User: How can an antibody grip a site where greasy prolines and valines sit among charged side chains and exposed backbone? The target is a common bean (Phaseolus vulgaris) protein with a bifunctional inhibitor/plant lipid transfer protein/seed storage helical domain.

Target: MVWPTRLSEGQMPASCDEYNPLFSPCVPYLVNPDFGIPSPRCCAGAAQVFGKANNPAAIQKLCTCLVVTMPSLSFKPQKLTQLSAACKIKLLFPIDKCIKA

Starting Fv: VH: EVQLVQSGAEVKKPGESLKISCKGSGYTFTHYSMHWVRQAPGQRLEWMGSISSYTGVPAYNQKFKDRFVFSLDTSVSTAYLQISSLKAEDTAVYYCARGDSSDLEYWGQGTTVTVSS VL: DIQMTQSPSSVSASVGDRVTITCSASQGTYNYVNWYQQKPGKAPKLLIYHATDLESGVPSRFSGSGSGTDFTLTISSLQPEDFATYYCQYALTLPYTFGGGTKLEIK

Folding the sequences together gives this model.
């Protein structure tokens, strides 16, 4: 798999276009260590995003988006794991493994 | 629906202290951070910082980490801004605001603080 | 810290005019830029979040555009109640920062 390597600072990659409107409310929670709980708008969007990741191809697409965005945004992997629990979303795959692998 | 109601206007002398309250209603108080925003007369809005209603941990804009203290009383769904050793330059309107983490959707009516001799 | 530069600082316009206000960030924002309206003596009111998303209850004559570092608030047909000061705000990483404001005056 060839990753996009020309991500401009301050812009989201086109590979995330499907997810951006739904997941964008979560990014402030993911990047700020002082925010302790995701907002309701974040949780609603995350439920839809994670709900789409219900087969291997969909999981890989989401993982690809997360891998491209993490270095630029300095996501905390622990917060990504905590997001599903805090929003009470049943996660069908180990999302933190996407970004480590 | 969602309301933030702040305590009334304050007229103070330099050196005194005050504590502004911001009572939230119409939502689960511990699910949203509370932000404080200052506006001196004729000036732009300034973000002072926030406090997580869930953890109680404040995050201050470095400009405001001296003499300004954020606190909470979750039993009455209220956030507080305490200002000590008041100076004339503290004259401003102080707003509390609740955001969906990054956007400030709901604002209190503002508390006018006047510091003069 | 990311600085937000608004222009113009003031604009005079007539009812029915199309008005545009710009905001430029010193660094990339990932489009976490909000727009607020503030009338004299009142708290700010959120109009646009995440650069382009219209807040619930805000009239559709307001729109946000732009990406990265350059953002625009547009009022497609100015109404008398739109006389106010408008602020952009960077709101992803702390500290959040506001632009200097644009005072919209009616001729």
């Amino acid at each position: 798999m060839v990753w996009p390597t020309r991500l401009s600072e301050g812009q989201m990659p086109a590979s995330c276009d499907e997810y951006n409107p739904l997941f964008s409310p979560c990014v402030p929670y993911l990047v700020n260590p002082d925010f302790g709980i995701p907002s309701p708008r974040c949780c609603a969007g995350a439920a839809q995003v994670f709900g789409k990741a219900n087969n291997p191809a969909a999981i890989q697409k989401l993982c690809t988006c997360l891998v491209v965005t993490m270095p630029s945004l300095s996501f905390k992997p622990q917060k990504l794991t905590q997001l599903s629990a805090a929003c009470k979303i049943k996660l069908l795959f180990p999302i933190d493994k996407c970004i480590k692998a | 629906e969602v309301q933030l109601v702040q305590s009334g206007a304050e007229v103070k002398k330099p050196g005194e202290s005050l504590k502004i309250s911001c009572k939230g209603s119409g939502y689960t108080f511990t699910h949203y951070s509370m932000h404080w925003v200052r506006q001196a007369p004729g000036q732009r809005l300034e973000w002072m910082g926030s406090i997580s209603s869930y953890t109680g941990v404040p995050a201050y804009n470095q400009k405001f980490k001296d003499r300004f203290v954020f606190s909470l009383d979750t039993s009455v769904s209220t956030a507080y801004l305490q200002i000590s050793s008041l100076k004339a330059e503290d004259t401003a309107v102080y707003y509390c605001a609740r955001g969906d983490s990054s956007d400030l959707e709901y604002w209190g009516q503002g508390t006018t603080v006047t510091v003069s001799s | 810290d990311i600085q937000m530069t608004q222009s113009p600082s003031s604009v005079s316009a007539s009812v029915g005019d199309r008005v545009t206000i710009t905001c430029s960030a010193s660094q990339g924002t990932y489009n976490y830029v909000n727009w607020y309206q503030q009338k004299p003596g009142k708290a700010p009111k959120l109009l646009i979040y995440h650069a382009t998303d219209l807040e619930s209850g805000v009239p559709s004559r307001f729109s946000g555009s732009g990406s990265g570092t350059d953002f625009t608030l547009t009022i497609s047909s100015l109404q008398p109640e739109d006389f106010a000061t408008y602020y952009c705000q960077y709101a992803l990483t702390l500290p959040y920062t506001f632009g200097g404001g644009t005072k919209l005056e009616i001729k």

Model: It has to cover nonpolar surface while giving buried polar groups partners to replace water. The structures and binding effects here all come from computation, not measurement. Numbering is sequential along each chain; antibody residues are marked heavy or light, and all others are the target's. The parent is the best design so far.

User: What does light Tyr30→Gly + light Thr93→Arg do?

Model: The tyrosine, in CDR-L1, contacts Gly10, Gln11, Ser72 and Leu73; the threonine, in CDR-L3, grazes Val31 and Asn32. Predicted binding is about unchanged, so the parent stays. Glycine loses those contacts, while arginine lies against Val31 and hydrogen-bonds to the Leu73 backbone. Loss and gain may cancel.

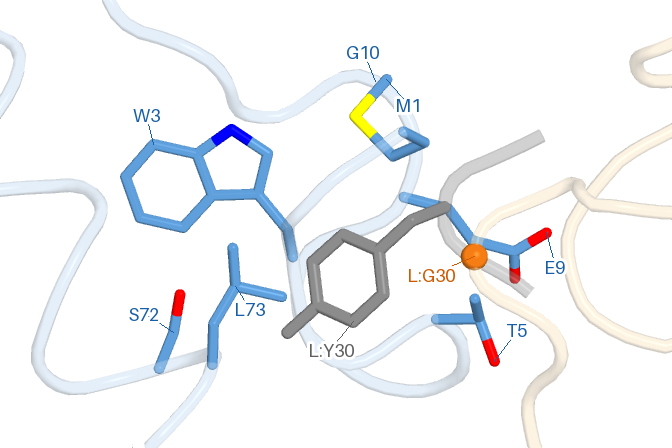
Light Tyr30→Gly, with old in gray, new in orange, and target residues including Gly10, Ser72 and Leu73 in blue. Each close-up shows one of several predicted models, with close polar atoms joined by dashes; the discussion ignores those that don't recur across predictions.

User: And heavy His31→Asp + light Thr93→Arg?

Model: The histidine, in CDR-H1, brushes Ile37, and the threonine grazes Val31 and Asn32. This candidate is predicted to boost binding and becomes the parent. Arginine again reaches Val31 and the Leu73 backbone, while aspartate only skims Ile37 through Pro40. Light Leu94 engages Asn32 and Phe35, though heavy Glu105 and light Tyr49 lose their grip on Arg41. A better-seated CDR-L3 may explain the gain, but neither mutation is isolated.

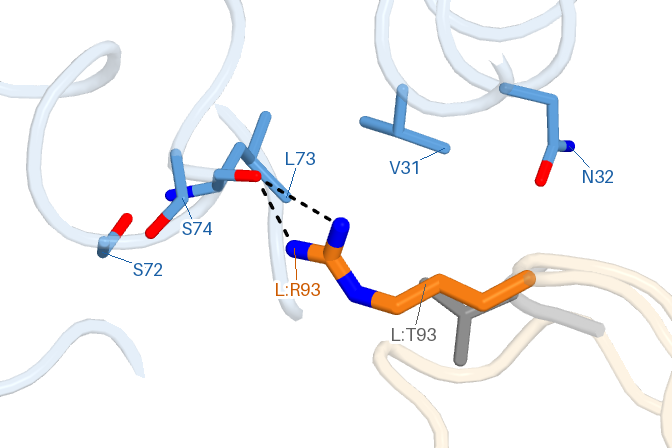
Light Thr93→Arg beside target Val31, Asn32 and Leu73.

User: What about heavy Tyr32→Phe + light Arg93→Phe?

Model: The tyrosine rests on Pro40; the arginine spans Val31 and Leu73. The pair is predicted to diminish binding. Contacts with Pro40 and Val31 survive, but the Leu73 hydrogen bond goes, and light Leu94 releases Asn32 and Phe35. Phenylalanine's lack of a side-chain donor is a plausible cause.

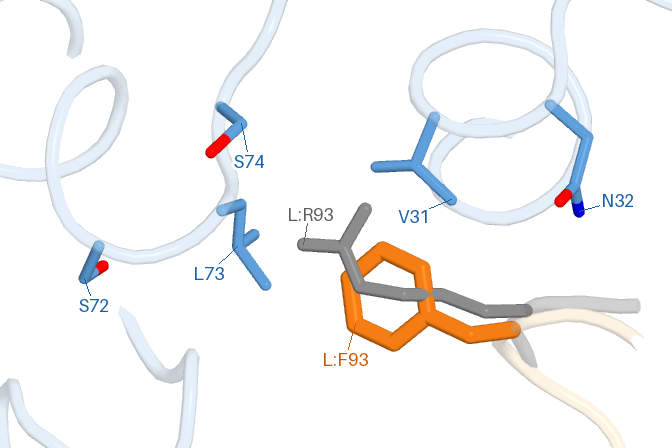
Light Arg93→Phe near target Val31 and Leu73.

User: How does light Leu92→Phe fare?

Model: This CDR-L3 leucine nestles against Val27, Pro28 and Val31 on a target helix, its backbone bonded to Asn32. The swap is predicted to diminish binding sharply. Phenylalanine keeps that bond but trades Pro28 for Leu73, suggesting that shape matters here beyond greasiness.

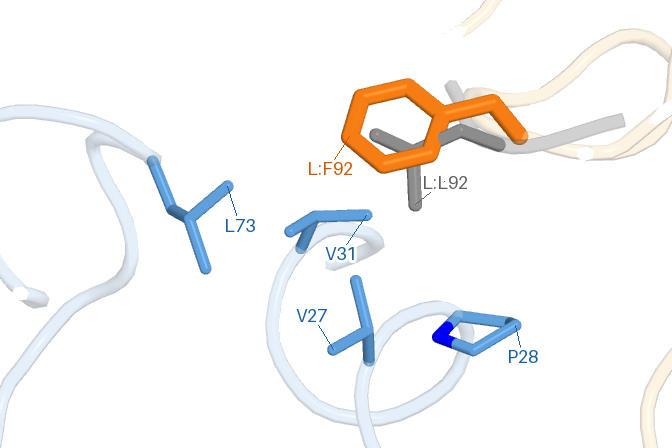
Light Leu92→Phe with target Val27, Pro28, Val31 and Leu73.

User: What of heavy Val57→Ile + light Tyr32→Thr?

Model: The valine, in CDR-H2, grazes Asp34; the tyrosine, in CDR-L1, covers Val27 and Pro28 and hydrogen-bonds to the Ser24 backbone. Predicted binding is greatly diminished. No reliable bound arrangement emerges, so blaming the lost ring is only a guess.

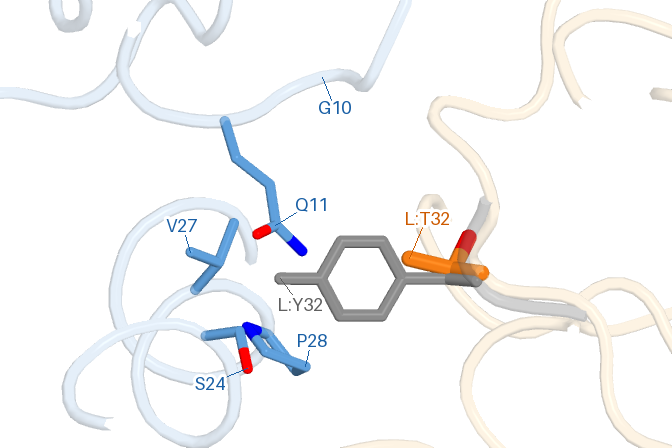
Light Tyr32→Thr laid onto the parent's pose, near target Ser24, Val27 and Pro28.

User: And light Tyr32→Arg alone?

Model: Replacing that same ring over Ser24, Val27 and Pro28 is predicted to diminish binding. Arginine hydrogen-bonds to Ser24 and touches Val27, but leaves Pro28. Polar bonds apparently cannot replace an aromatic face against proline.

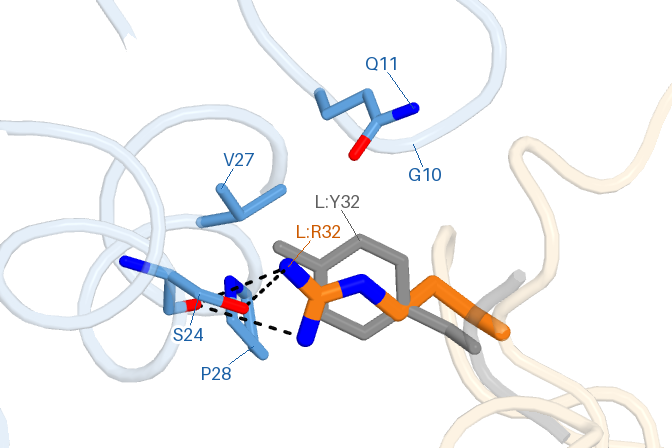
Light Tyr32→Arg beside target Ser24, Val27 and Pro28.

User: What happens with heavy Thr30→Asp + heavy Thr55→Ile?

Model: The first threonine brushes Ile37, and the second sits against Gly36. Together the mutations are predicted to diminish binding. Aspartate skims Pro40, isoleucine meets Phe35, and the antibody shifts on the target, obscuring which is responsible.

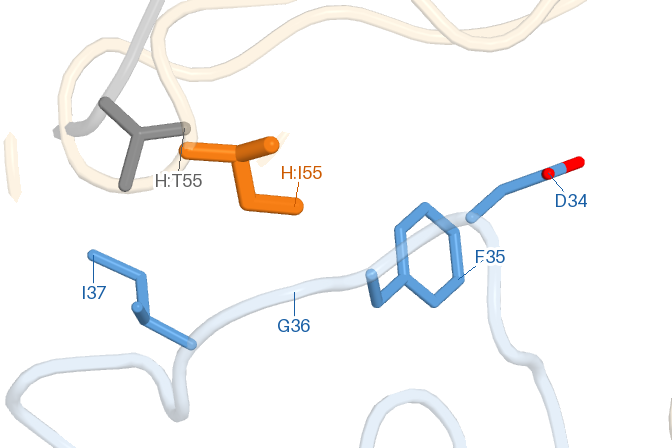
Heavy Thr55→Ile near target Phe35 and Gly36, with the parent laid onto the new pose.

User: And light Asn31→Asp + light Leu92→Phe?

Model: The asparagine has no stable partner; the leucine covers Val27, Pro28 and Val31. The prediction is diminished binding. Aspartate finds no partner, and phenylanaline again misses Pro28. New contacts elsewhere, including light Tyr96 against Phe35, may explain why the loss is milder than with phenylalanine alone.

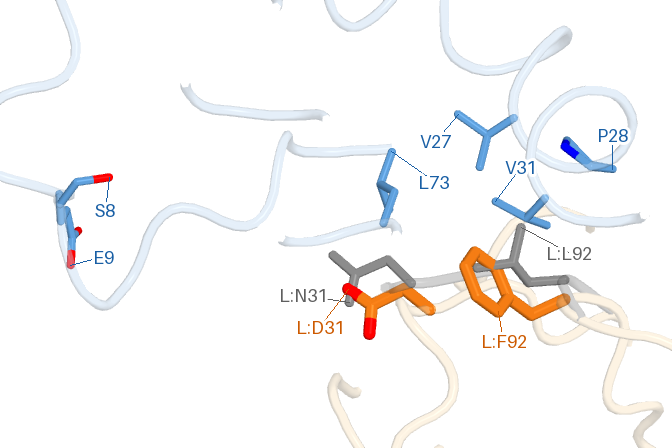
Light Asn31→Asp + light Leu92→Phe with target Glu9, Val27, Pro28 and Val31.

User: What does light Arg93→Leu do?

Model: The arginine touches Val31 and bonds to the Leu73 backbone. Leucine is predicted to diminish binding. It keeps only the Val31 contact, so this single mutation points to the hydrogen bond, or perhaps the charge, as valuable.

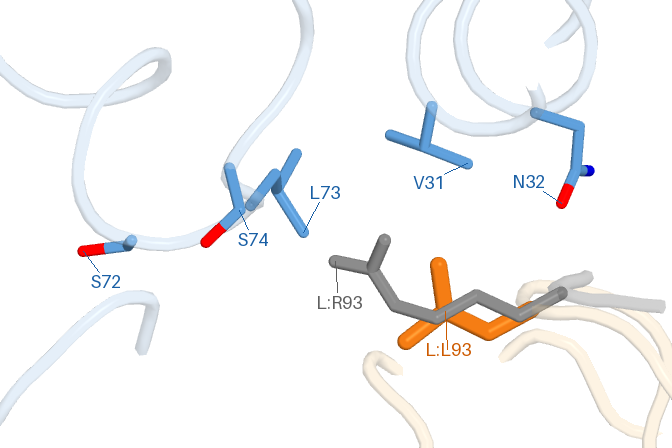
Light Arg93→Leu beside target Val31 and Leu73.

User: How about heavy Thr55→Asn + light Leu92→Lys?

Model: The threonine meets Gly36, and the leucine covers the helix's nonpolar patch. This candidate is predicted to diminish binding severely and yields no dependable structure. Burying lysine's charge among valines is probably costly, though the asparagine may contribute.

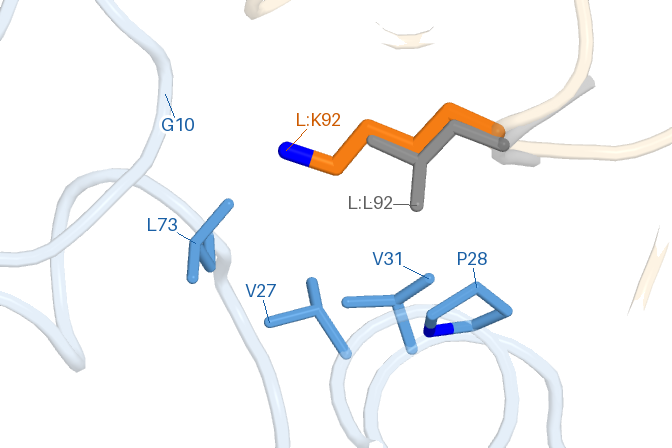
Light Leu92→Lys laid onto the parent's pose, near target Val27, Pro28 and Val31.

User: And heavy Tyr54→Asp + light Asn31→His?

Model: The tyrosine leans on Ile37; the asparagine makes no lasting contact. Predicted binding holds about level, and the parent stays. Aspartate still touches Ile37, while histidine meets Arg6 and hydrogen-bonds to Ser24. These additions may offset the lost ring, or both positions may matter little.

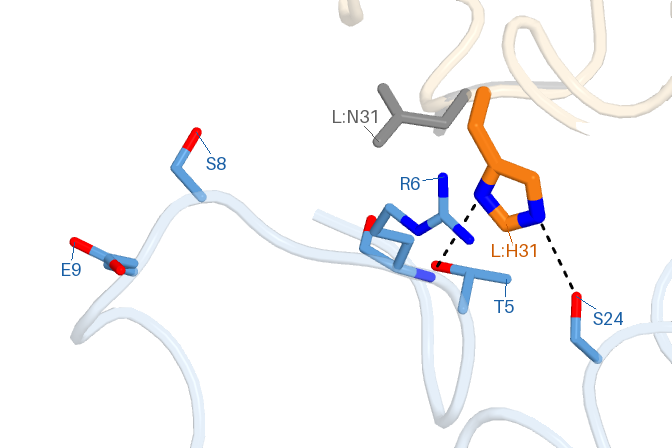
Light Asn31→His near target Arg6 and Ser24.

User: What about heavy Val57→Lys + heavy Ala59→Asn?

Model: Both CDR-H2 residues only graze Asp34. The pair is predicted to boost binding and is carried forward. Asparagine hydrogen-bonds to the Asp34 backbone, although light Leu94 slips off Phe35. Lysine has no steady partner here, but its charge may suit the acidic neighborhood. Either mutation could supply the gain.

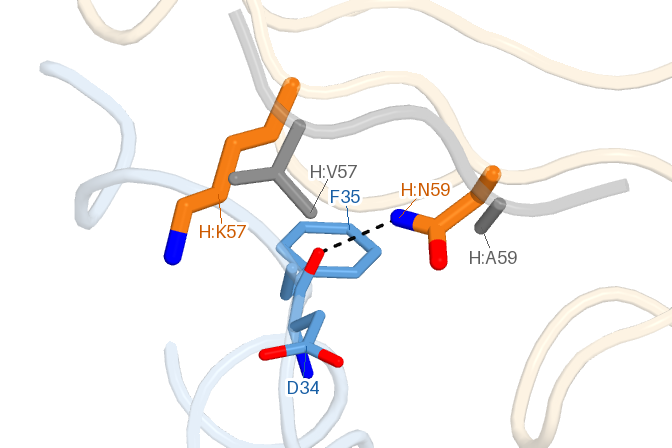
Heavy Val57→Lys + heavy Ala59→Asn with target Asp34 and Phe35.

User: How does heavy Ser101→Gly + light Leu94→Asn fare?

Model: The serine, in CDR-H3, touches Pro25; the leucine lies against Asn32 and bonds to it through its backbone. Predicted binding is diminished. That bond persists, but both packing contacts go, as does the heavy Asn59 bond to Asp34. A new bond from light Tyr96 to Asn32 seems insufficient compensation.

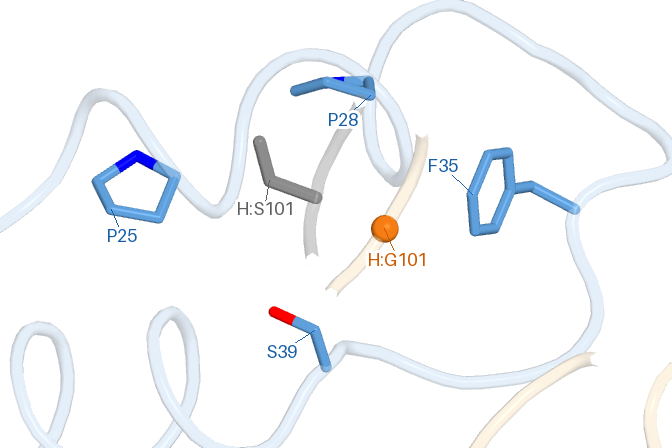
Heavy Ser101→Gly near target Pro25, Phe35 and Ser39.

User: And heavy Thr55→Phe + heavy Ser101→Leu?

Model: In this parent the threonine skims Gly36, and the serine touches Pro25. The mutations are predicted to diminish binding. Phenylalanine covers Gly36 and Ile37, and leucine reaches Pro28, Tyr29 and Phe35. However, heavy Asn59 and heavy Asp100 lose their bonds to the target backbone, so bulk may be displacing useful polar contacts.

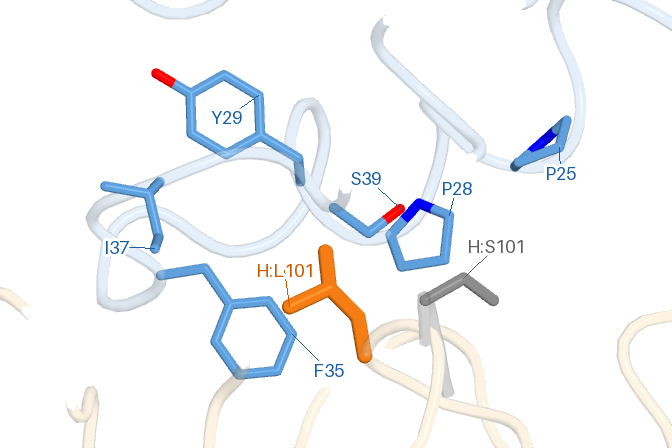
Heavy Ser101→Leu with target Pro25, Pro28, Tyr29 and Phe35.

User: What of heavy Asp100→Thr + heavy Glu105→Gly?

Model: The aspartate hydrogen-bonds to Ser39 and the Arg41 backbone; the glutamate brushes Arg41. Removing both CDR-H3 acids is predicted to diminish binding. Threonine makes only glancing contact and glycine nothing steady. Lost bonds and less negative charge near Arg41 are likely causes.

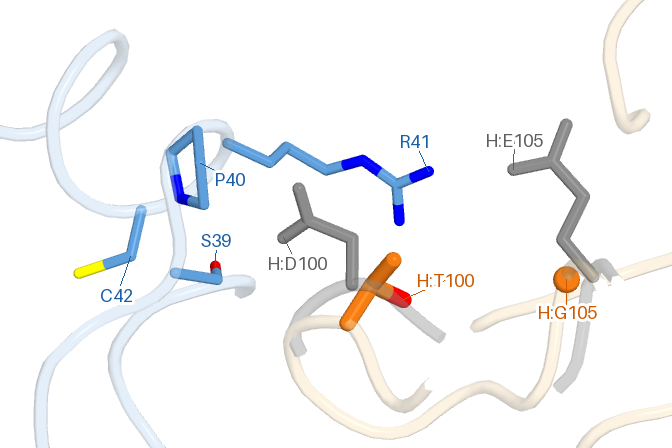
Heavy Asp100→Thr + heavy Glu105→Gly near target Ser39 and Arg41.

User: And heavy Pro58→Thr?

Model: This CDR-H2 proline has no persistent target contact. Predicted binding is essentially unchanged, so the parent stays. Threonine also finds no partner, which probably explains the indifference.

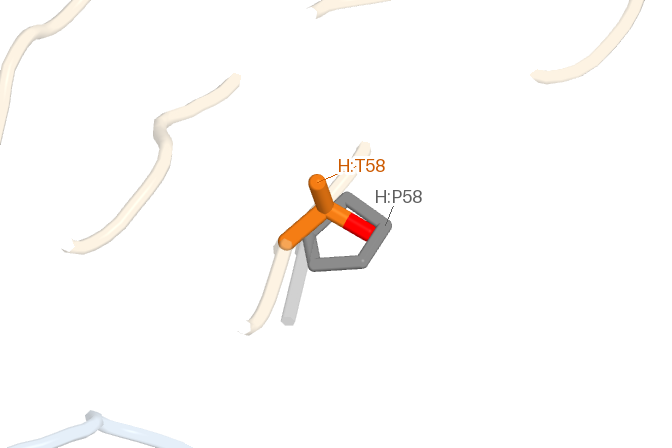
Heavy Pro58→Thr, with no target residue close enough to draw.

User: What does light Leu94→Tyr do?

Model: The leucine holds Asn32 through packing and a backbone hydrogen bond. Tyrosine is predicted to boost binding and joins the parent. It keeps both interactions and reaches Phe35. Aromatic packing plausibly outweighs the loss of the heavy Asp100 bond to the Arg41 backbone.

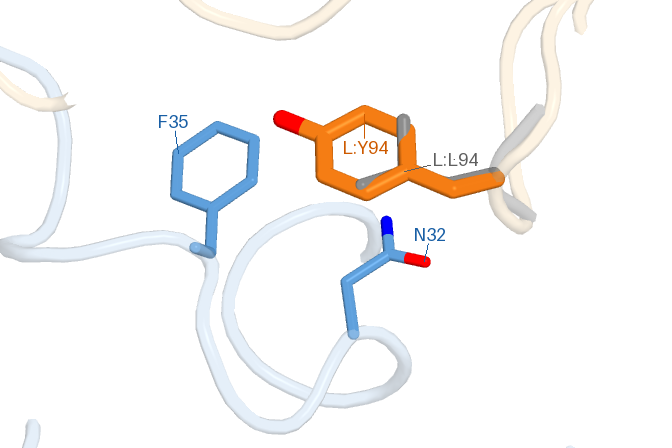
Light Leu94→Tyr beside target Asn32 and Phe35.

User: How about light Tyr30→Met + light Thr52→Trp?

Model: The tyrosine lies on Ser72 and Leu73, bonding to the Ser72 backbone; the threonine, in CDR-L2, has no stable contact. Predicted binding stays about the same, and the parent is kept. Methionine retains only Leu73, while tryptophan picks up Met1, possibly an even trade.

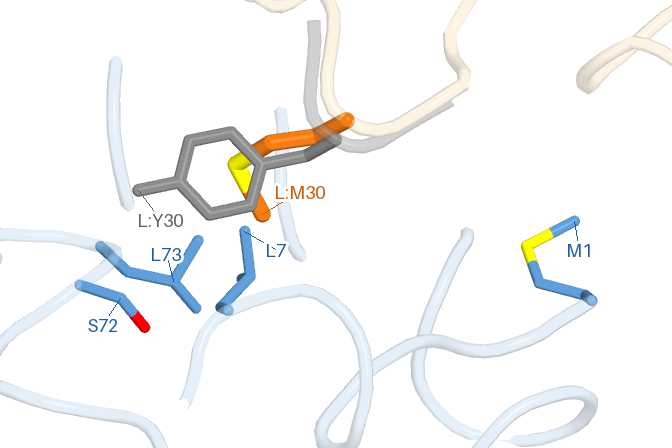
Light Tyr30→Met near target Ser72 and Leu73.

User: Which design comes out best, and what does this target want?

Model: The best carries heavy His31→Asp + heavy Val57→Lys + heavy Ala59→Asn + light Thr93→Arg + light Leu94→Tyr, together predicted to boost binding greatly over the start.

Its sequence: VH: EVQLVQSGAEVKKPGESLKISCKGSGYTFTDYSMHWVRQAPGQRLEWMGSISSYTGKPNYNQKFKDRFVFSLDTSVSTAYLQISSLKAEDTAVYYCARGDSSDLEYWGQGTTVTVSS VL: DIQMTQSPSSVSASVGDRVTITCSASQGTYNYVNWYQQKPGKAPKLLIYHATDLESGVPSRFSGSGSGTDFTLTISSLQPEDFATYYCQYALRYPYTFGGGTKLEIK

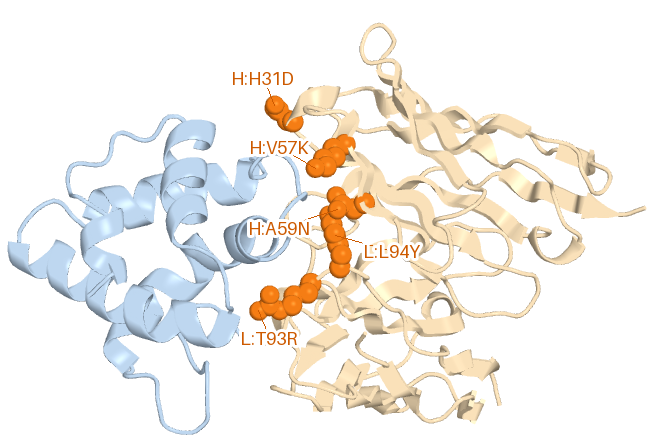
The final complex, with the target pale blue, the antibody pale orange and side chains that differ from the start as orange spheres.

The predictions favor a close fit over Val27, Pro28 and Val31, supplied by light Leu92 and the ring of light Tyr32. Alongside, they favor light Arg93, a long donor reaching the Leu73 backbone, and aromatic light Tyr94 against Asn32 and Phe35.

On the heavy chain, where the evidence comes from paired mutations, they favor polar partners. Heavy Asn59 bonds to the Asp34 backbone, and heavy Lys57 forms a salt bridge with Asp34 in the final model. Heavy Asp100 and heavy Asp103 flank Arg41, while small heavy Ser101 fits against Pro25.

Light positions 30 and 31 and heavy position 58 appear more forgiving. The predictions argue against phenylalanine, and probably charge, at light 92, losing the ring at light 32, nonpolar replacements at light 93, stripping the CDR-H3 acids, and adding bulk at the expense of hydrogen bonds.